# Minibinder variants against a bacterial HTH hxlR-type domain-containing protein

The target is a bacterial HTH hxlR-type domain-containing protein.

Target sequence: MTKFRTRKGALMRGSYGQFCPISMASEILCARWTPLLIREFLCGSTRFNDLRRGVPRMSPSLLSKRLGELETVGVIRSFKNKQGTQEYRLTKAGEDLRPLIMGIGTWGQRWVETEVSLNNLDPELLIWDMHRCLNIAPLPARRVCLQFVFSNLPKARQNYWLLADPQSGVEACYADPGYDVDLFSESTLRTMTAIWMGLDTVERAIDEGRLELSGEREVITCMQEWLGLSPFAHEKRMVD

Starting binder sequence: RRYFEGLDDEEFDEFFNPDNPPFQEFARELRAELDTLDVDYVRAFLARLGLQLKDPEDVEWILRALRRVEQ

This is the structural model for those sequences.
Amino acid sequence: MTKFRTRKGALMRGSYGQFCPISMASEILCARWTPLLIREFLCGSTRFNDLRRGVPRMSPSLLSKRLGELETVGVIRSFKNKQGTQEYRLTKAGEDLRPLIMGIGTWGQRWVETEVSLNNLDPELLIWDMHRCLNIAPLPARRVCLQFVFSNLPKARQNYWLLADPQSGVEACYADPGYDVDLFSESTLRTMTAIWMGLDTVERAIDEGRLELSGEREVITCMQEWLGLSPFAHEKRMVD
Amino acid sequence: RRYFEGLDDEEFDEFFNPDNPPFQEFARELRAELDTLDVDYVRAFLARLGLQLKDPEDVEWILRALRRVEQ
Repeated sequence: MTKFRTRKGALMRGSYGQFCPISMASEILCARWTPLLIREFLCGSTRFNDLRRGVPRMSPSLLSKRLGELETVGVIRSFKNKQGTQEYRLTKAGEDLRPLIMGIGTWGQRWVETEVSLNNLDPELLIWDMHRCLNIAPLPARRVCLQFVFSNLPKARQNYWLLADPQSGVEACYADPGYDVDLFSESTLRTMTAIWMGLDTVERAIDEGRLELSGEREVITCMQEWLGLSPFAHEKRMVD
Repeated sequence: RRYFEGLDDEEFDEFFNPDNPPFQEFARELRAELDTLDVDYVRAFLARLGLQLKDPEDVEWILRALRRVEQ
């Protein structure tokens, strides 16, 4: 016959062996990648491939396994949308993690040294994060194509695009989308990342020759406004 | 016997990381044979080392990691 059902597990890698609510929550939250996955859901990602863009160094097999585990413990729920596409969303229990995840980010901005953070540069992740914070209001009321060139990277990894469209929102593109470019931005990846984190400004980077812009003047002159900033950019840093 | 025998999903994820020194060394040993990246070659090579990759997305993920070593 079959074995009796084993204990339904929230445990993903070993057990701390404690009943303390902090310990039990940690069995779920302290598995590798899980806080970053929750961040993706909190930012509106609902599809497997969009989640992958927010955790690009996570293997697809581990992501698939982790999503199953998070659903089993009731943090997320899967469903098919109107088009029949698989989607995931936070449950009420998952949404309750928002202040904890944001608190992790606040602590990181305050206490992780700038140089340590800037050792972890990733152009695709930067573009992904920027597309979520881009402010389309100062841009022309039409599709606007913004190209970012990170001149310090190998040629195959230098070019990225943001498409801002009043009707469909903002899209992050890692391959040429085929539209006329309204603004070219050339800098090192470090310079653009620092600007987005609030550690530098567009104006200062231009004045010091670290950022070069070309294209439509109305797009150039409002770059600091449409680019947006990391949600944590306003946190006072407690270390340098 | 095989280098990747018994590798679970967490170990798989942790090994194939561009910042992981053992993976960096593994990637360098394959560098001359990776000039023309081929999904089927990499899949077959890893299978000989004990890693059966069922999901083509995992192979593509490994190829991205291999390309990023020493960038």

All structures and binding outcomes described here come from computation, and none has been measured.

## Helix 1 and the adjoining loop

Round 1 gives the binder methionine in place of Phe12 and glutamine in place of Asn17. Phe12, in helix 1, rests against target Ser59, while the loop residue Asn17 grazes target Arg32 and Arg57. Predicted affinity is higher, and this variant becomes the parent sequence. Met12 makes only faint contact, but Gln17 lies against target Trp33 and hydrogen-bonds to the backbone of target Arg57. Glutamine's extra methylene may bring its amide within reach, although the two mutations are not tested separately.

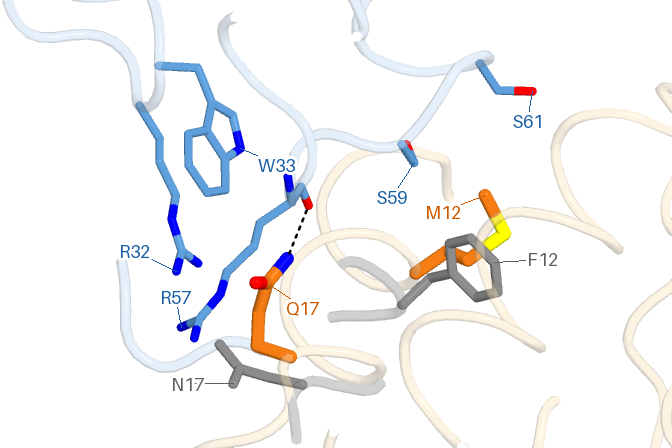
Methionine in place of Phe12 and glutamine in place of Asn17, with old side chains gray, new ones orange, and target residues, including Trp33, Arg57 and Ser59, blue. These views use one predicted model apiece and draw its polar contacts as dashes; a bond that most other predictions lack is treated as absent in the text.

Round 2 puts alanine in place of Asp13 and threonine in place of Asp19. Asp13 sits against target Trp33 and Leu62 and hydrogen-bonds to Trp33 and the target Ser59 backbone; Asp19, in the loop, just reaches target Arg57. Predicted affinity is far lower, and the parent sequence stays. No reliable bound arrangement emerges. Alanine cannot make the aspartate's hydrogen bonds, a plausible cause, but Thr19 may contribute.

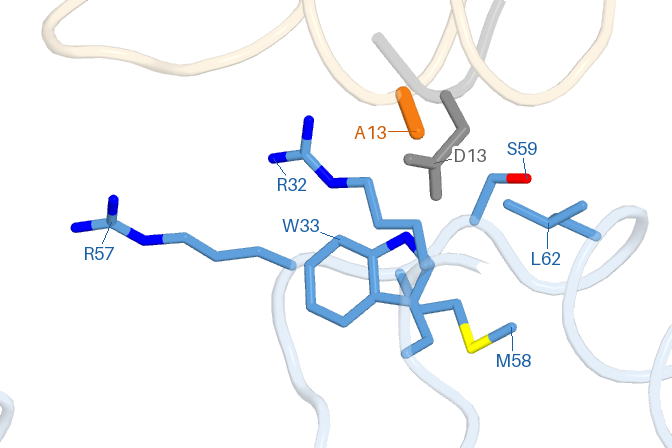
Alanine in place of Asp13, near target Trp33, Ser59 and Leu62.

Round 3 tests asparagine in place of Phe4 and alanine in place of Asp9. The binder's Phe4, in a loop, has no lasting target contact, and Asp9 skims target Ser59, Ser61, Leu62 and Lys65. The variant has lower predicted affinity and is dropped. Ala9 settles against target Ser61 and Leu62, while Asn4 remains unengaged. Losing a negative charge near target Lys65 could matter, as could losing an aromatic ring that might support the binder's fold.

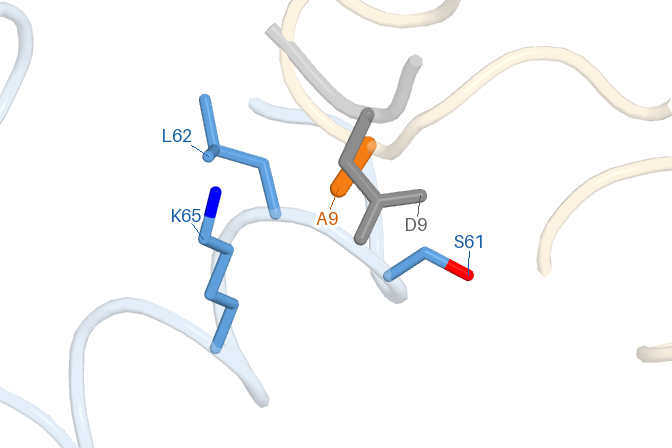
Alanine in place of Asp9, beside target Ser61, Leu62 and Lys65.

## Around target Pro60 and Ser61

Round 4 places alanine in place of Glu57, a residue of binder helix 4 that touches target Arg52 and Pro60 and forms a salt bridge with that arginine. Predicted affinity comes out higher, so Ala57 joins the parent sequence. It keeps only the Pro60 contact, and the contacts alone do not explain the gain. Alanine's strong preference for helices may outweigh the lost salt bridge.

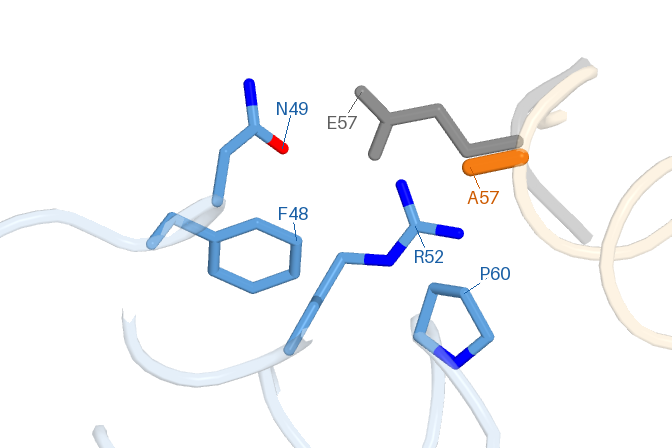
Alanine in place of Glu57, with target Arg52 and Pro60.

Round 5 tries arginine in place of Met12, which lightly contacts target Ser59 and Ser61. The result is lower predicted affinity, and methionine stays. Arg12 gains a hydrogen bond to target Ser61, so lost contact is not an obvious cause. An added positive charge may be unwelcome near a target surface already rich in arginine.

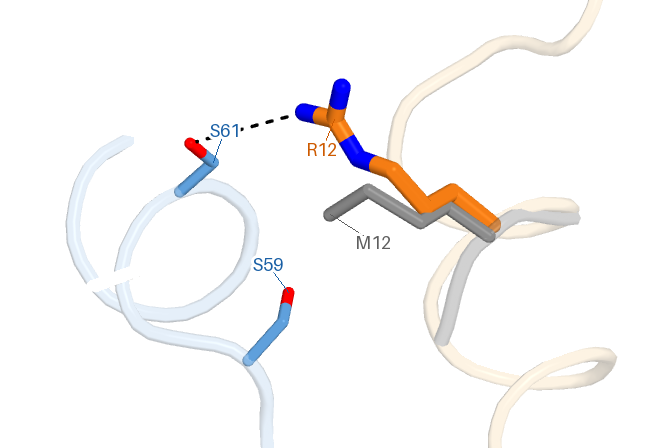
Arginine in place of Met12, next to target Ser59 and Ser61.

## The target Trp33 region and the interface edges

Round 6 introduces tyrosine in place of Gln17, the loop residue that meets target Trp33 and bonds to the target Arg57 backbone. Predicted affinity is much lower, and the mutation is discarded. The binder can no longer be placed on the target with confidence. A rigid, bulky ring probably cannot reproduce the hydrogen bond of the flexible amide.

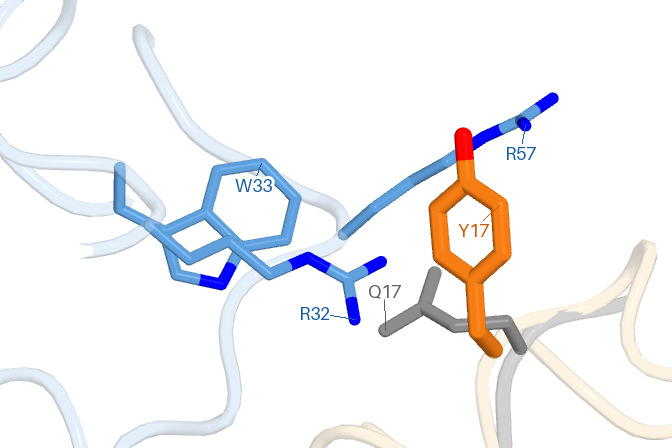
Tyrosine in place of Gln17, with target Arg32, Trp33 and Arg57.

Round 7 combines tryptophan in place of Gln17 with aspartate in place of Gln71. Gln17 spans target Trp33 and Arg57, while the C-terminal Gln71 leans on target Pro154 and Arg157 and hydrogen-bonds to the latter. This pair gives far lower predicted affinity and is not kept. The modelled complex is too uncertain to assign contacts. Bulk at position 17 is a likely cause, given the tyrosine result, but the effect of Asp71 is not isolated.

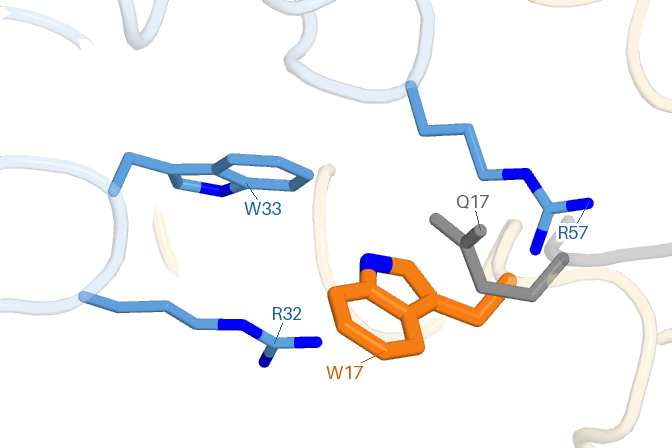
Tryptophan in place of Gln17, with target Arg32, Trp33 and Arg57.

Round 8 sets glutamine in place of Glu14, a helix 1 residue in marginal contact with target Arg32. Predicted affinity is about the same, and the parent sequence is retained. Gln14 brushes Arg32 just as lightly, which suggests that the negative charge here contributes little.

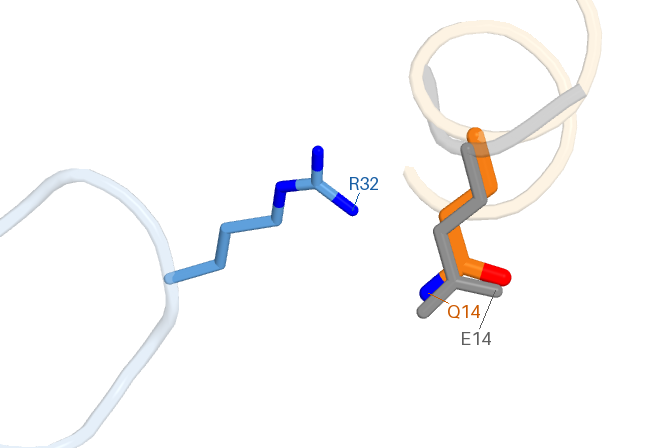
Glutamine in place of Glu14, beside target Arg32.

Round 9 uses threonine in place of Gln17, changing the side chain that engages target Trp33 and the Arg57 backbone. Predicted affinity is far lower, so glutamine remains. Thr17 loses both contacts and only grazes target Arg32, and a salt bridge gained between binder Asp19 and target Arg57 does not compensate. Polarity alone appears insufficient: the short, branched threonine probably cannot reach the target backbone.

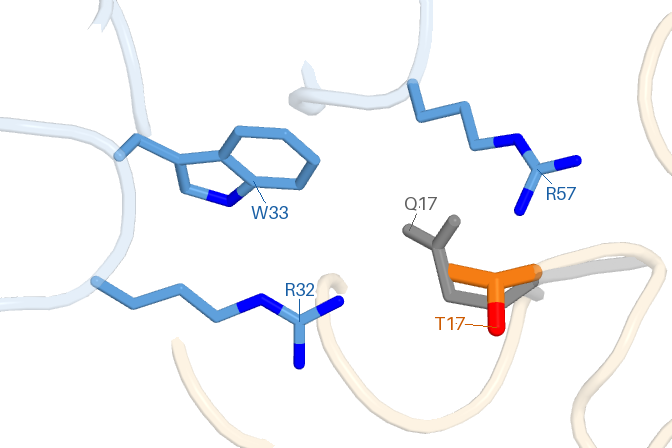
Threonine in place of Gln17, with target Arg32, Trp33 and Arg57.

Round 10 examines serine in place of Gln71, which contacts target Pro154 and hydrogen-bonds to target Arg157. With predicted affinity essentially unchanged, the parent sequence stays. Ser71 retains only a slight contact with Arg157. The terminal hydrogen bond seems to be worth little, perhaps because chain ends tend to be mobile and exposed to water.

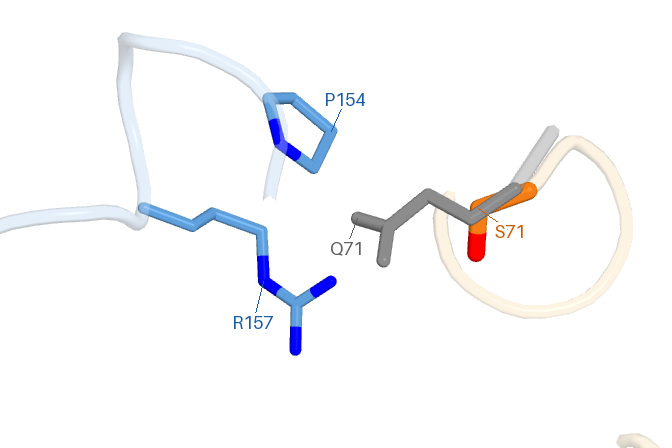
Serine in place of Gln71, near target Pro154 and Arg157.

Round 11 pairs phenylalanine in place of Gln17 with aspartate in place of Gln71, altering the partners of target Trp33 and Arg57 and of target Pro154 and Arg157, respectively. Predicted affinity is much lower, and neither mutation is adopted. Phe17 lies against Trp33 and Arg57 without a hydrogen bond, and Asp71 makes no persistent contact. The binder also shifts, and its Asp13 loses hold of target Trp33. The ring may fit only by displacing the binder, though Asp71 could share the blame.

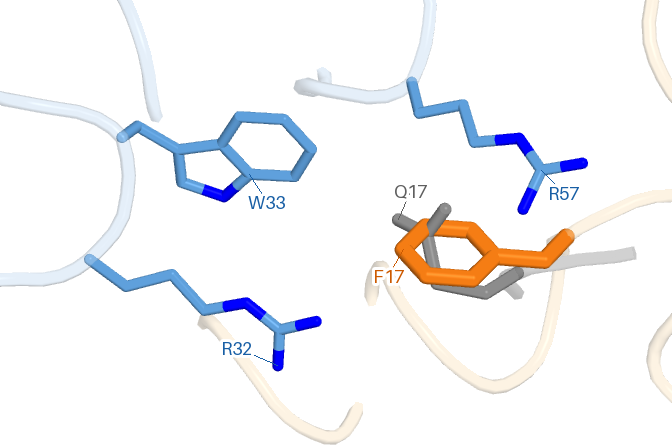
Phenylalanine in place of Gln17, with target Arg32, Trp33 and Arg57.

Round 12 puts tryptophan in place of Glu11, a helix 1 residue with no consistent target contact. The variant shows far lower predicted affinity and is set aside. Trp11 skims the target's N-terminal Phe4, Arg5 and Arg7, contacts that do not account for so large a loss. The glutamate may offer long-range attraction to this basic segment, whereas the large ring finds little burial.

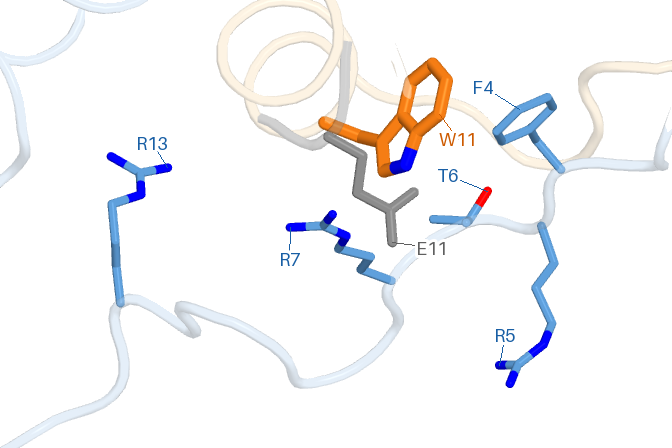
Tryptophan in place of Glu11, near target Phe4, Arg5 and Arg7.

## Helices 4 and 1 along target Arg57 to Pro60

Round 13 changes helix 4, with methionine in place of Ala65 and glutamate in place of Arg68. Ala65 has no stable target contact, and Arg68 sits near the similarly charged target Arg157. Predicted affinity is higher, and both mutations enter the parent sequence. Met65 lies against target Arg57, and Glu68 forms a salt bridge with that arginine, despite approaching the acidic target Asp122. Binder Arg64 also gains contact with target Pro56 and a salt bridge to Asp122. Added packing and better charge matching may both help, but their shares are unknown.

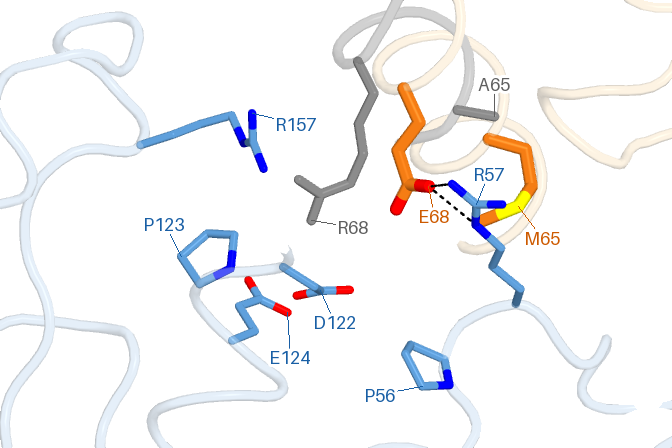
Methionine in place of Ala65 and glutamate in place of Arg68, with target Arg57, Asp122 and Arg157.

Round 14 tests asparagine in place of Leu49 and leucine in place of Trp61. Leu49, in helix 3, makes no sustained target contact. Trp61, in helix 4, covers target Arg57 through Pro60 and hydrogen-bonds to the backbone of target Arg57 and Met58. Predicted affinity is far lower, and the parent sequence stands. No dependable binding geometry is obtained. Removing the indole could undo the interface, while a polar residue at position 49 could disturb the binder's core.

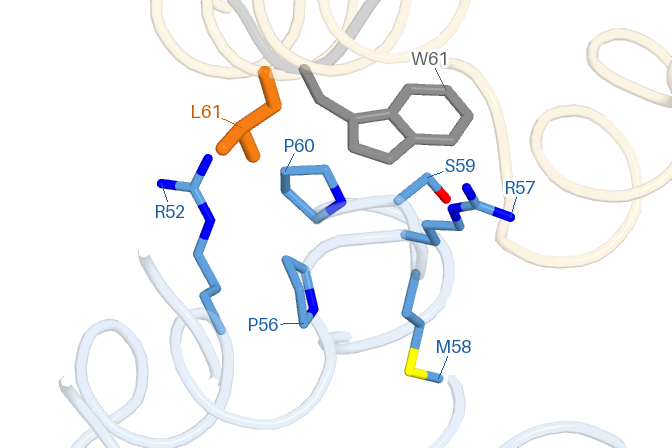
Leucine in place of Trp61, with the variant overlaid on the earlier design's pose beside target Pro56 through Pro60.

Round 15 isolates leucine in place of Trp61, the residue covering target Arg57 through Pro60. Predicted affinity is again far lower, so tryptophan is kept. Leu61 touches only target Ser59 and Pro60 and makes no backbone hydrogen bonds. This mutation is thus damaging by itself, probably because leucine lacks both the broad face and the NH donor of the indole.

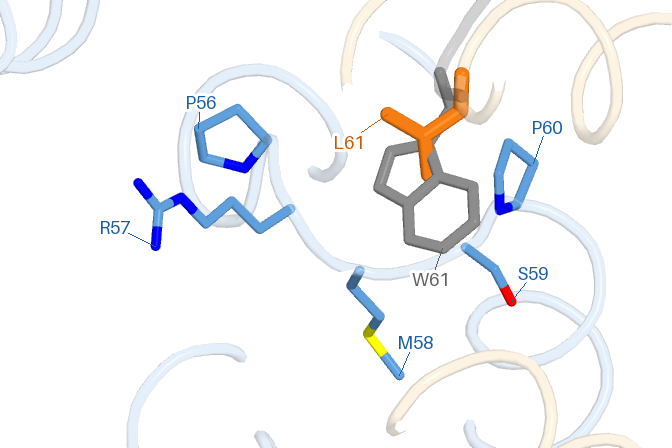
Leucine in place of Trp61, with target Pro56 through Pro60.

Round 16 brings glutamate in place of Asp13 and valine in place of Phe15, both in helix 1. Asp13 engages target Trp33, Leu62 and the Ser59 backbone, whereas Phe15 has no regular target partner. The pair yields much lower predicted affinity and is rejected. Glu13 keeps the Trp33 hydrogen bond and adds a salt bridge to target Arg32, but loses the bond to the Ser59 backbone. Binder Trp61 also loses its bond to the target Arg57 backbone. The longer acid may misalign the interface, or Val15 may weaken the helix and its internal packing.

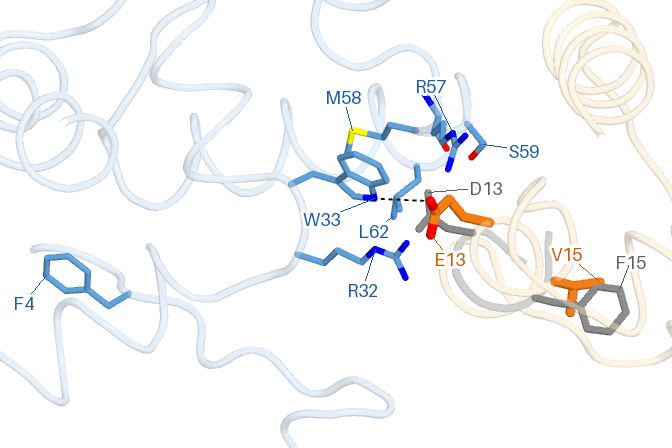
Glutamate in place of Asp13 and valine in place of Phe15, with target Arg32, Trp33, Ser59 and Leu62.

## The whole interface

The best design is the round 13 variant, which carries Met12, Gln17, Ala57, Met65 and Glu68. Its predicted affinity is far higher than that of the starting binder, and its interface is modelled with confidence.

Final binder sequence: RRYFEGLDDEEMDEFFQPDNPPFQEFARELRAELDTLDVDYVRAFLARLGLQLKDPADVEWILRMLREVEQ

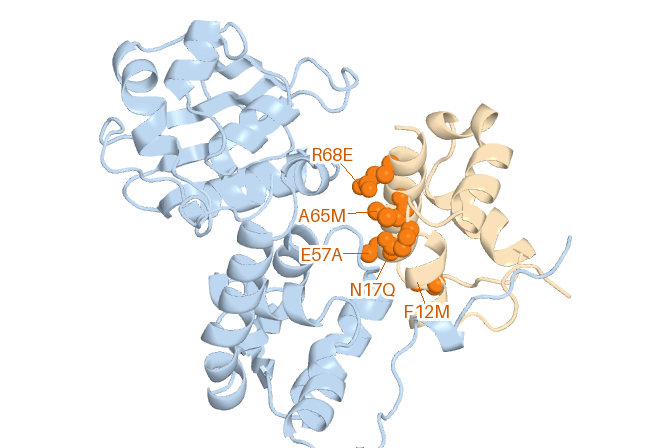
The final complex, with the target pale blue, the binder pale orange and side chains that differ from the start as orange spheres.

The predictions favor a binder that hydrogen-bonds to the target backbone from Arg57 to Ser59, using tryptophan at binder position 61, glutamine at 17 and aspartate at 13. Single mutations support the first two, while the case for Asp13, which also bonds to target Trp33, rests on paired mutations.

Around this core, they favor a small alanine at binder position 57 against target Pro60, and methionine at 65 together with glutamate at 68 beside target Arg57. Binder Glu10 pairs with target Lys65 and Arg66, binder Asp58 bonds to target Ser61, and binder Arg64 pairs with target Asp122 and Glu124, though these positions are not varied. Binder positions 14 and 71 tolerate the neutral polar replacements tried.

Within the binder, the predictions disfavor aromatic rings or threonine at 17, leucine at 61, arginine at 12 and tryptophan at 11. They also suggest caution in replacing the binder's hydrophobic Phe4, Phe15 and Leu49, which may support the fold, although each is changed only alongside an interface residue.